Nanobody variants against a TrmB-domain protein

The target is a transcription regulator TrmB N-terminal domain-containing protein from Bacillota, and the sequence used here may be a single domain of it. The site takes in the extended N-terminal segment, the helix that follows it, and the end of the C-terminal helix with its short tail.

Target sequence: METEKDVSLNRLEFMILDTLNYGKCLDQYHSMTITELMEQNEGAALGIRGTVYRKLKKLVKAGYIAKGCIDNHADTFYLLNKGVAVVKGEEK

Starting nanobody (VHH) sequence: EVQLVESGGGLVQPGRSLTLSCAASGFPVSINRVGWYRQAPGKQRELVALIRGDNPDYADSVKGRFTISRDNAKNSIYLQMNSLRPEDTALYYCAKLDHIFDDDTLRIEYYWGQGTQVTVSS

Computed backbone of the complex, before any changes:
Amino acid sequence: METEKDVSLNRLEFMILDTLNYGKCLDQYHSMTITELMEQNEGAALGIRGTVYRKLKKLVKAGYIAKGCIDNHADTFYLLNKGVAVVKGEEK
Amino acid sequence: EVQLVESGGGLVQPGRSLTLSCAASGFPVSINRVGWYRQAPGKQRELVALIRGDNPDYADSVKGRFTISRDNAKNSIYLQMNSLRPEDTALYYCAKLDHIFDDDTLRIEYYWGQGTQVTVSS
Repeated sequence: METEKDVSLNRLEFMILDTLNYGKCLDQYHSMTITELMEQNEGAALGIRGTVYRKLKKLVKAGYIAKGCIDNHADTFYLLNKGVAVVKGEEK
Repeated sequence: EVQLVESGGGLVQPGRSLTLSCAASGFPVSINRVGWYRQAPGKQRELVALIRGDNPDYADSVKGRFTISRDNAKNSIYLQMNSLRPEDTALYYCAKLDHIFDDDTLRIEYYWGQGTQVTVSS
């Protein structure tokens, strides 16, 4: 029997979460800048930087990710439990 | 057609080890999210371990004791369970996790095996 879970996310938003999970970016000290996120996906897979930034803001507001420690004046991002649950298919 | 067949469950004493196997067919394990869930009597099914590419993820309760692995040639995944405890007693399911997108909606779908029973008791 299949279990289905509907989440208000599109493909780009999921790819951001998946990338953070793959990089083990799970707390404020283990996080990625936008540049690092785009490099992990070879840039082309996530689209343009402005769109990625807009999606990061949405994901922060919705509680999937949080801002981490500043890296050379750049914002960083890491997964919260809500984001981990989407990638791993569990609720916490 | 997706099929997942678990094996390797049994009765073991606390502190012992056990290896579970899952033979997959209908899809390649190498490029999918596959892993193990477990369900103890009276409890909800919970994630134990998941692997995508070379990136394993574990539930906190099993970190350091359980190891998930993949054999692409046999299209199979494994769960090495060390230092078993009575609270690890459960029906263990192999699973495939799909993320399906429709506009701004993500649907998470699961494909389950039949399960293999692990009982940890004196």

Residues are numbered sequentially along each chain, not by an antibody scheme. Nothing here is measured in a lab: the structures are computed, and each effect is judged from the predicted interface.

In the starting model, the binder's CDR3 runs alongside the target's N-terminal segment, forming backbone hydrogen bonds with target K5, V7 and L9. Binder R33 and R52 form salt bridges with target D18, while framework and CDR2 residues gather around target K88. Each step mutates the current lead, meaning the best-ranked design so far, and is compared with it.

Step 1. Y110W, in CDR3, is predicted to be strongly advantageous. The tyrosine touches only target G89, packing against it and hydrogen bonding to its backbone. Tryptophan keeps both interactions, adds packing against target E4, K5 and E91, and pairs its backbone with target T3. Nearby, binder R45 gains a salt bridge to target E91 and binder W112 a backbone hydrogen bond with target M1, although some packing is lost elsewhere. The larger ring probably helps by spanning the target's N-terminal strand and C-terminal tail. This variant becomes the current lead.

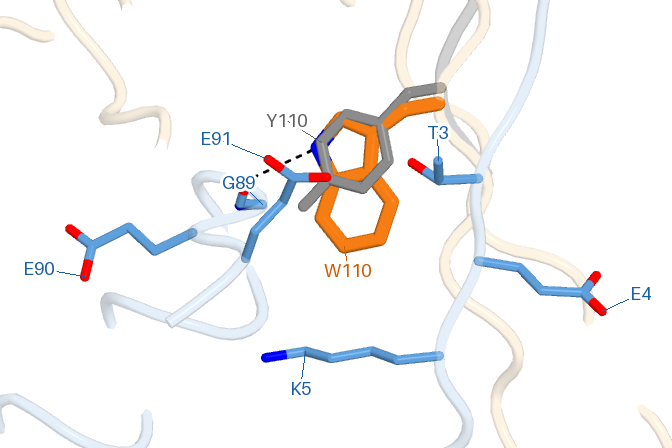
Y110W among target T3, E4, K5, G89, E90 and E91, with the old side chain in gray, the new one in orange and the target residues in blue. The close-ups each come from a single predicted structure, whose polar contacts are dashed; only those that persist from model to model count as bonds in the text.

Step 2. Y58F in CDR2 and E109F in CDR3 are together predicted to be tolerated, with no clear change. Position 58 loses a backbone hydrogen bond to target K88 and now only grazes it. At 109, phenylalanine removes a negative charge close to target E4 and rests against E2 and E4, while binder Y37 loses its hydrogen bond to the target K88 backbone. Gains and losses may cancel, but the pair cannot be separated. Neither mutation is kept.

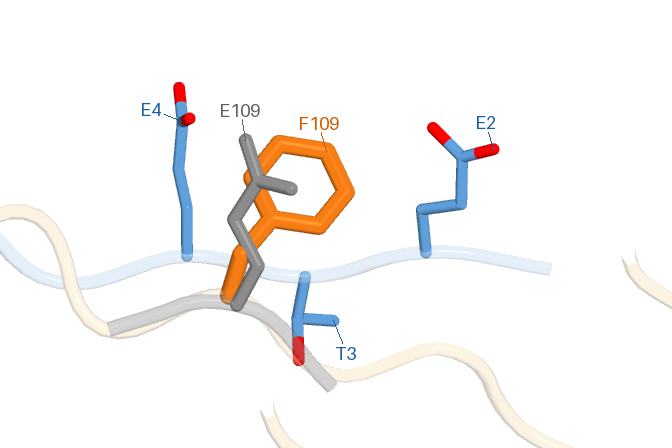
E109F beside target E2, T3 and E4.

Step 3. E109K is predicted to be advantageous. Where the glutamate places like charge next to target E4, lysine lies along target E2 and E4 and forms a salt bridge with E2. Binder L106 also regains its packing against target V7. This stretch of the target is acidic, so turning repulsion into attraction is the likely explanation. The current lead now carries Y110W and E109K.

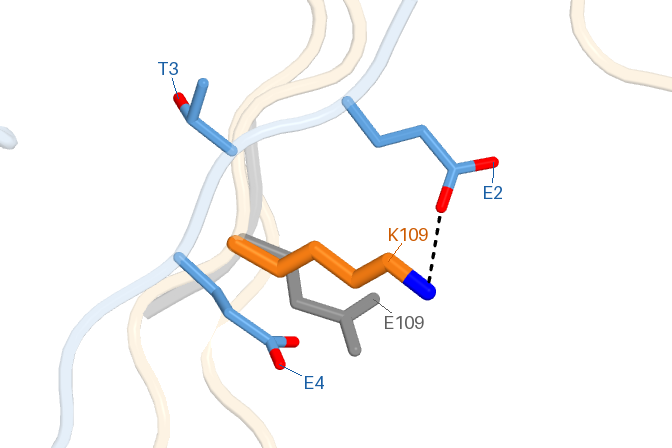
E109K beside target E2, T3 and E4.

Step 4. The CDR3 pair F101D and K109V is predicted to be severely damaging. F101 lies against target N10, R11 and F14, at the start of the helix. Aspartate holds on to R11 and hydrogen bonds to its backbone, but loses N10 and F14. Valine at 109 gives up the salt bridge to target E2 and hardly reaches the strand. Either loss could matter, and the current lead stays as it is.

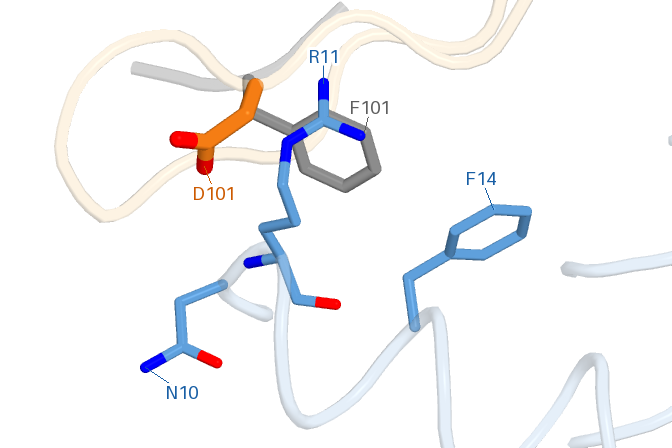
F101D with target N10, R11 and F14.

Step 5. Combining R52S in CDR2 with W110Y in CDR3 is predicted to be damaging. Serine loses the arginine's salt bridge to target D18 and finds no lasting contact of its own. Tyrosine at 110 retains the backbone pairing with target T3 and the hold on G89, but no longer covers E4, K5 or E91. The bridge from binder R45 to target E91 also goes. This step alone cannot divide the cost between the mutations, and both are dropped.

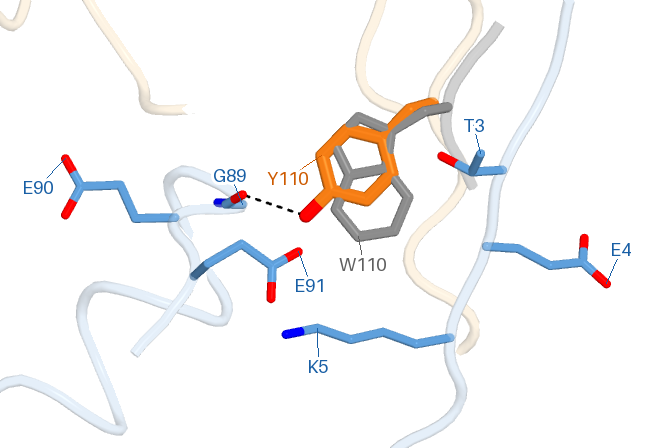
W110Y among target T3 to K5 and G89 to E91.

Step 6. For H99I with F101Y, both in CDR3, the predicted effect is damaging. Isoleucine still meets target F14, but its side chain cannot replace the histidine's hydrogen bond to the target V86 backbone. Tyrosine at 101 keeps target R11 and F14 and loses N10. Further along the loop, binder D104 loses its backbone pairing with target L9, and binder T105 comes away from target D6. The loop seems to sit less snugly, through either mutation or both. The pair is not carried forward.

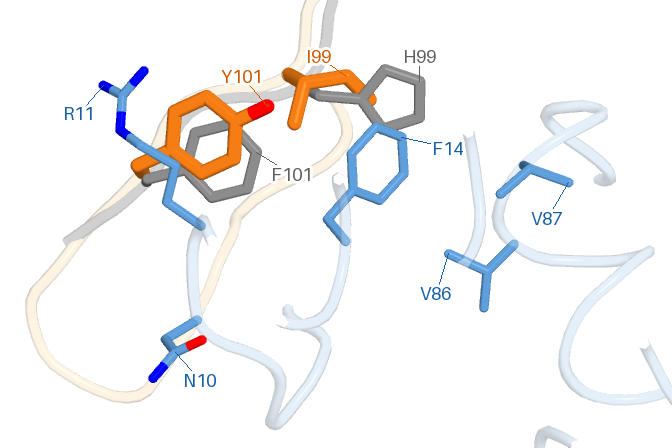
F101Y and H99I with target N10, R11, F14, V86 and V87.

Step 7. F101R on its own is predicted to be severely damaging. Arginine loses the phenylalanine's packing against target N10 and F14 and brings a positive charge next to target R11. The backbone bond between binder D104 and target L9 disappears too. Repulsion probably contributes, but the variant with aspartate here in step 4 also fares badly, albeit with a second mutation. Both lose contact with F14, which suggests that this spot needs an uncharged ring. The current lead keeps F101.

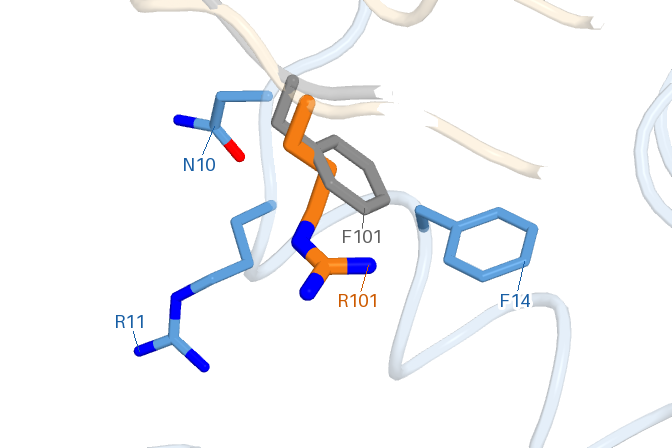
F101R with target N10, R11 and F14.

Step 8. N55D in CDR2 and R107H in CDR3 are predicted to be tolerated, ranking level with the current lead. Position 55 trades packing against target Y22 for a salt bridge to target K24. At 107, the arginine's salt bridges to target E4 and D6 give way to histidine hydrogen bonds and packing with the same residues. Each position exchanges one interaction for another, which may explain the even result. Neither is adopted.

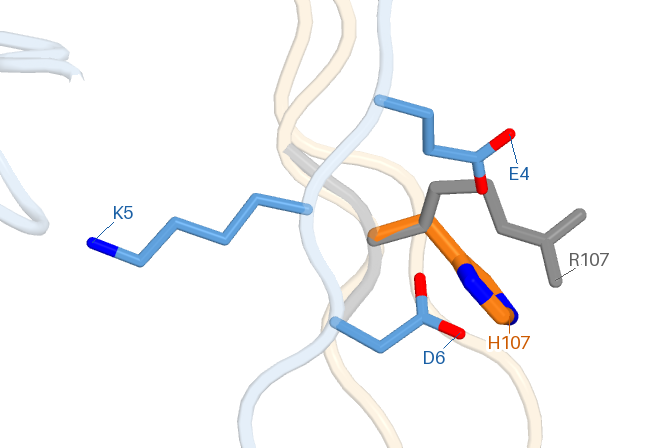
R107H beside target E4, K5 and D6.

Step 9. D102V, in CDR3, is predicted to be neutral. Neither aspartate nor valine makes a persistent contact with the target, so removing the charge has little to act on directly. Binder Y37 and L47 lose packing against target G89 and E90, respectively, at no evident cost. The current lead is unchanged.

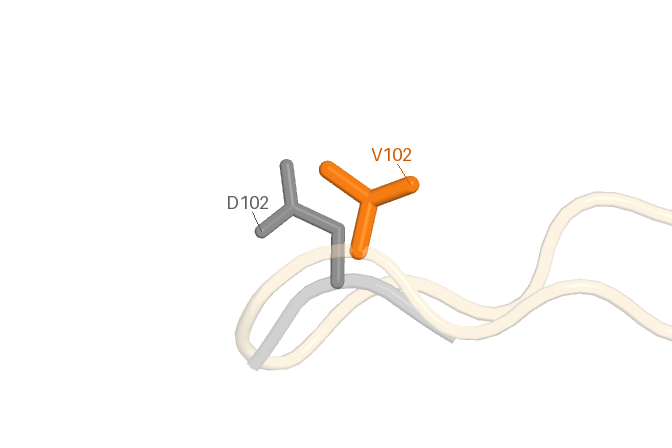
D102V, with no target residue near enough to be drawn.

Step 10. D104I with K109P, both in CDR3, is predicted to be severely damaging. In the current lead, D104 pairs its backbone with target L9, and K109 forms the salt bridge to target E2. The variant cannot be placed reliably on the target, so its contacts are unknown. Proline removes the charge and fits poorly in an extended strand, so it could disturb the backbone pairing of neighboring binder I108 and W110, though its effect is not isolated. Both mutations are discarded.

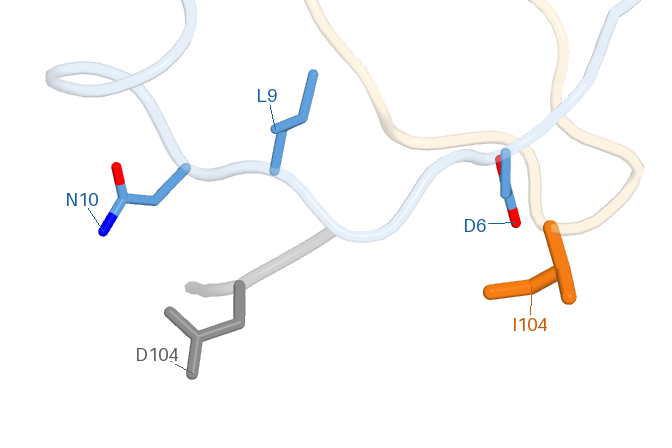
D104I laid onto the earlier design's pose, near target D6, L9 and N10.

Step 11. Mutating adjacent CDR3 residues, W110Y and Y111E, is predicted to be heavily damaging. Tyrosine at 110 again loses target E4, K5 and E91, and binder R45 again loses its salt bridge. Y111 rests against target E2, whereas glutamate makes no stable contact, plausibly because it is a poor neighbor for another acid. Binder Y37 also lets go of target G89. The current lead stands.

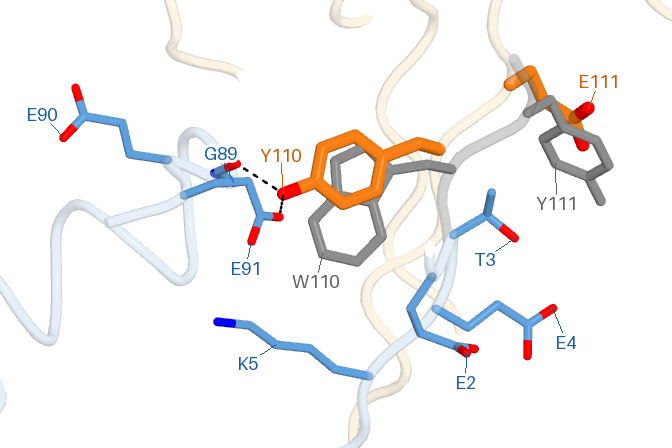
W110Y and Y111E among target E2 to K5 and G89 to E91.

Step 12. The single CDR3 mutation L106K is predicted to be severely damaging. Leucine pairs its backbone with target V7 and L9 and tucks its side chain among V7, L9 and F14. With lysine, the prediction settles on no dependable arrangement of the complex. The likely reason is the cost of burying a charge in this hydrophobic patch. L106 is retained.

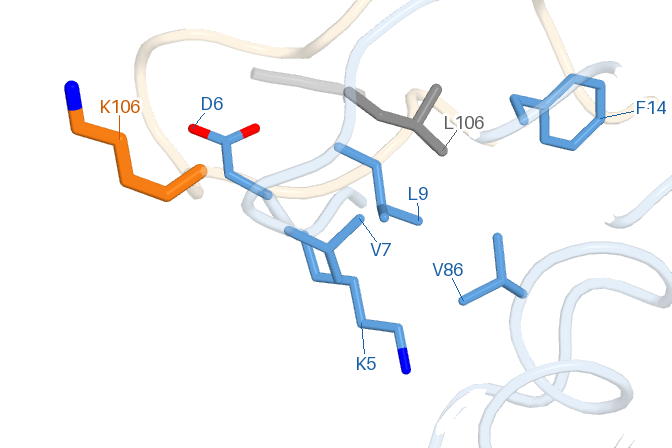
L106K laid onto the earlier design's pose, near target K5, D6, V7, L9, F14 and V86.

Step 13. W110Y alone is predicted to be damaging. The hydrogen bonds to target T3 and G89 survive, but the packing against E4, K5 and E91 is lost, along with the bridge from binder R45 to target E91. This points to the reach of the indole ring as the source of tryptophan's advantage. The mutation could account for the loss in step 5 by itself, while the steeper fall in step 11 suggests an added cost from Y111E. The current lead keeps W110.

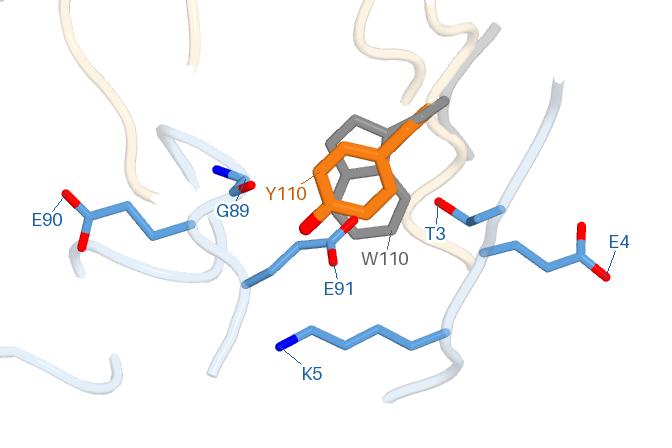
W110Y with target T3, E4, K5, G89, E90 and E91.

Step 14. Together, D102V and T105R in CDR3 are predicted to be advantageous. Position 102 still has no lasting contact. At 105, threonine's packing against target D6 is replaced by an arginine hydrogen bond to target S8. Binder H99 gains packing against target V87, and binder D104 against target N10, while binder D57 leaves target N21 and K24 for a salt bridge with K88. Since D102V alone is neutral, T105R is the likelier source of the gain, though the two may cooperate. A long, positive side chain may suit the end of this acidic strand. Both mutations enter the current lead.

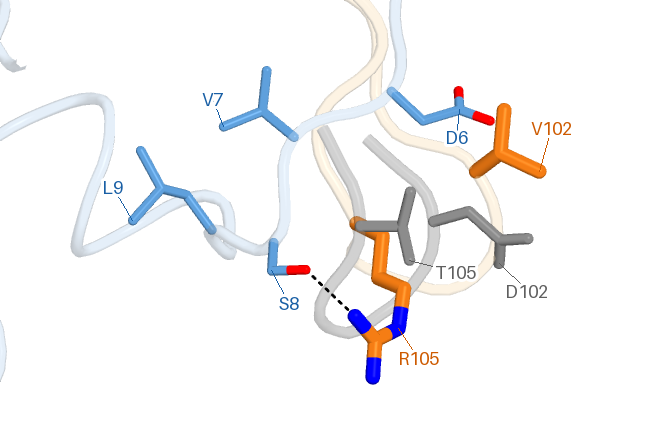
T105R and D102V, with target D6, V7, S8 and L9.

Step 15. R52H, in CDR2, is predicted to be tolerated. Histidine loses the salt bridge to target D18 without forming a stable replacement, and binder L97 gains packing against target K88. Binder R33 also pairs with D18 in the current lead, which may make the bridge from R52 dispensable. With no gain, the mutation is not kept.

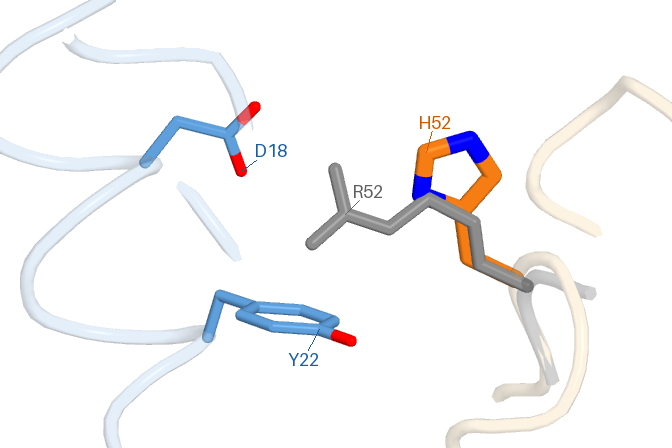
R52H near target D18 and Y22.

Step 16. The predicted effect of D104T, in CDR3, is neutral. In the current lead, aspartate touches target N10 and hydrogen bonds to the R11 backbone, whereas threonine only brushes L9, N10 and R11. Those aspartate contacts appear to add little. That fits with proline being the main problem in step 10, although the substitution and the background differ. The current lead remains in place.

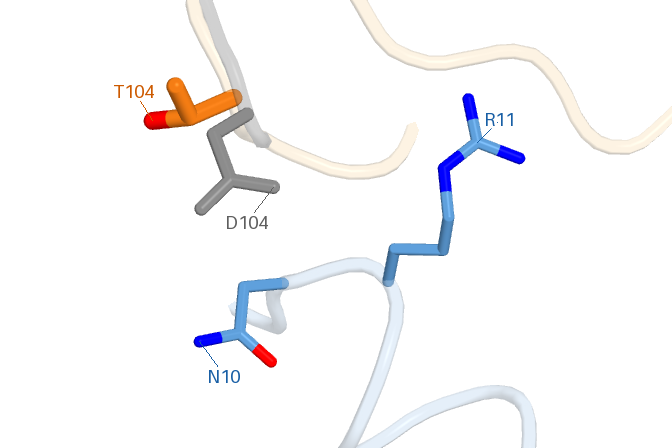
D104T near target N10 and R11.

Step 17. R52Y is predicted to be tolerated, with essentially no change. Like histidine, tyrosine gives up the bridge to target D18 and makes no persistent contact, and binder L97 again picks up target K88. Position 52 thus seems to contribute little, and an aromatic ring finds nothing useful to lie against. The current lead keeps R52.

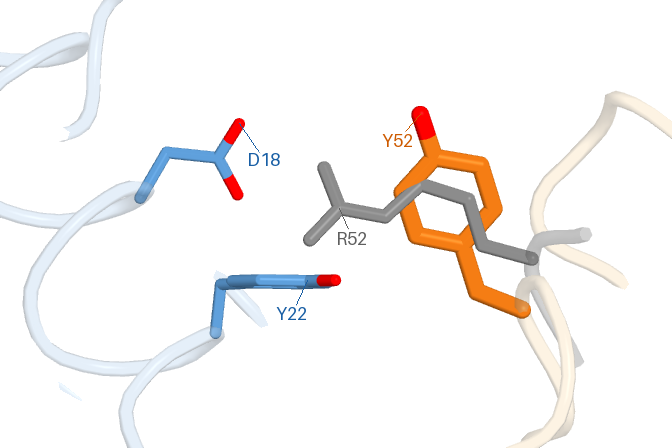
R52Y near target D18 and Y22.

Step 18. D57Y, in CDR2, is predicted to be tolerated, neither helping nor hurting. Aspartate touches target K88 and forms a salt bridge with it. Tyrosine loses the charge pair but lies against both K88 and V84, and binder L97 gains contact with target K88. Extra packing may offset the missing bridge. The mutation is not adopted.

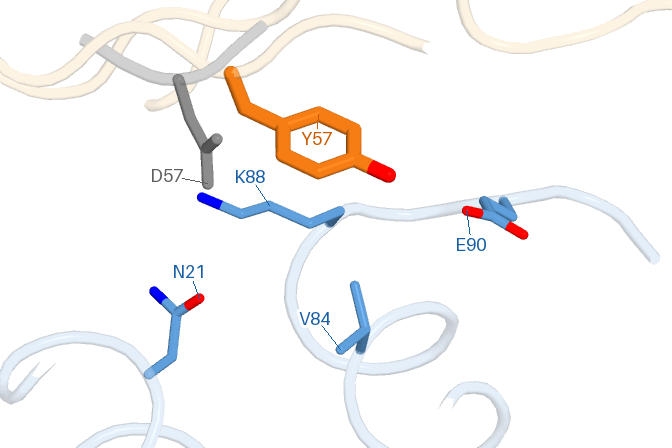
D57Y among target N21, V84, K88 and E90.

The best design of the series is the step 14 variant, carrying D102V, T105R, E109K and Y110W. It ranks far above the start, and its interface is predicted with confidence.

Final sequence: EVQLVESGGGLVQPGRSLTLSCAASGFPVSINRVGWYRQAPGKQRELVALIRGDNPDYADSVKGRFTISRDNAKNSIYLQMNSLRPEDTALYYCAKLDHIFVDDRLRIKWYWGQGTQVTVSS

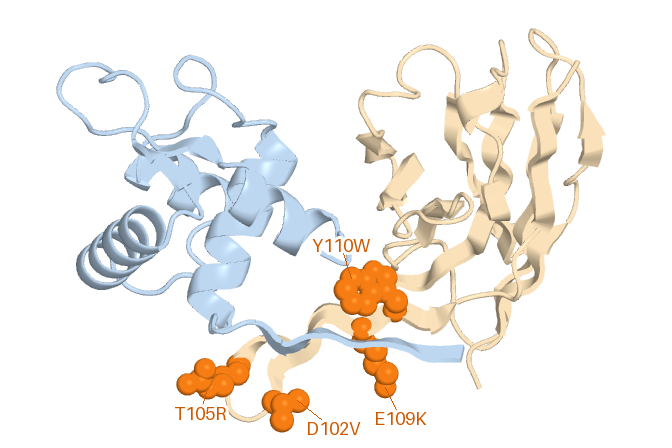
The whole final complex, with the target in pale blue, the binder in pale orange and the side chains that differ from the start as orange spheres.

The predictions favor a binder whose CDR3 and adjoining framework lie as a strand along the target's N-terminal segment, with binder L106, I108, W110 and W112 supplying the backbone hydrogen bonds. On that strand, they favor tryptophan over tyrosine at 110, where it reaches both ends of the target chain, and a hydrophobic residue such as leucine at 106, against target V7 and L9. Phenylalanine is the preferred residue tried at 101, against target N10, R11 and F14. Histidine at 99 and tyrosine at 111 also look worth keeping, although each is changed only in a pair.

Along the target's acidic E2, E4 and D6, the predictions favor positive charge: lysine at binder 109 and probably arginine at 105, beside target S8. Binder positions 52, 57, 102 and 104 accept the single substitutions tried, and 55, 58 and 107 accept theirs in pairs, so a modelled salt bridge is not always an important one. The predictions argue against charge at 101 or 106 and a smaller ring at 110 and, less certainly, against an acid at 111 or a proline within the paired strand.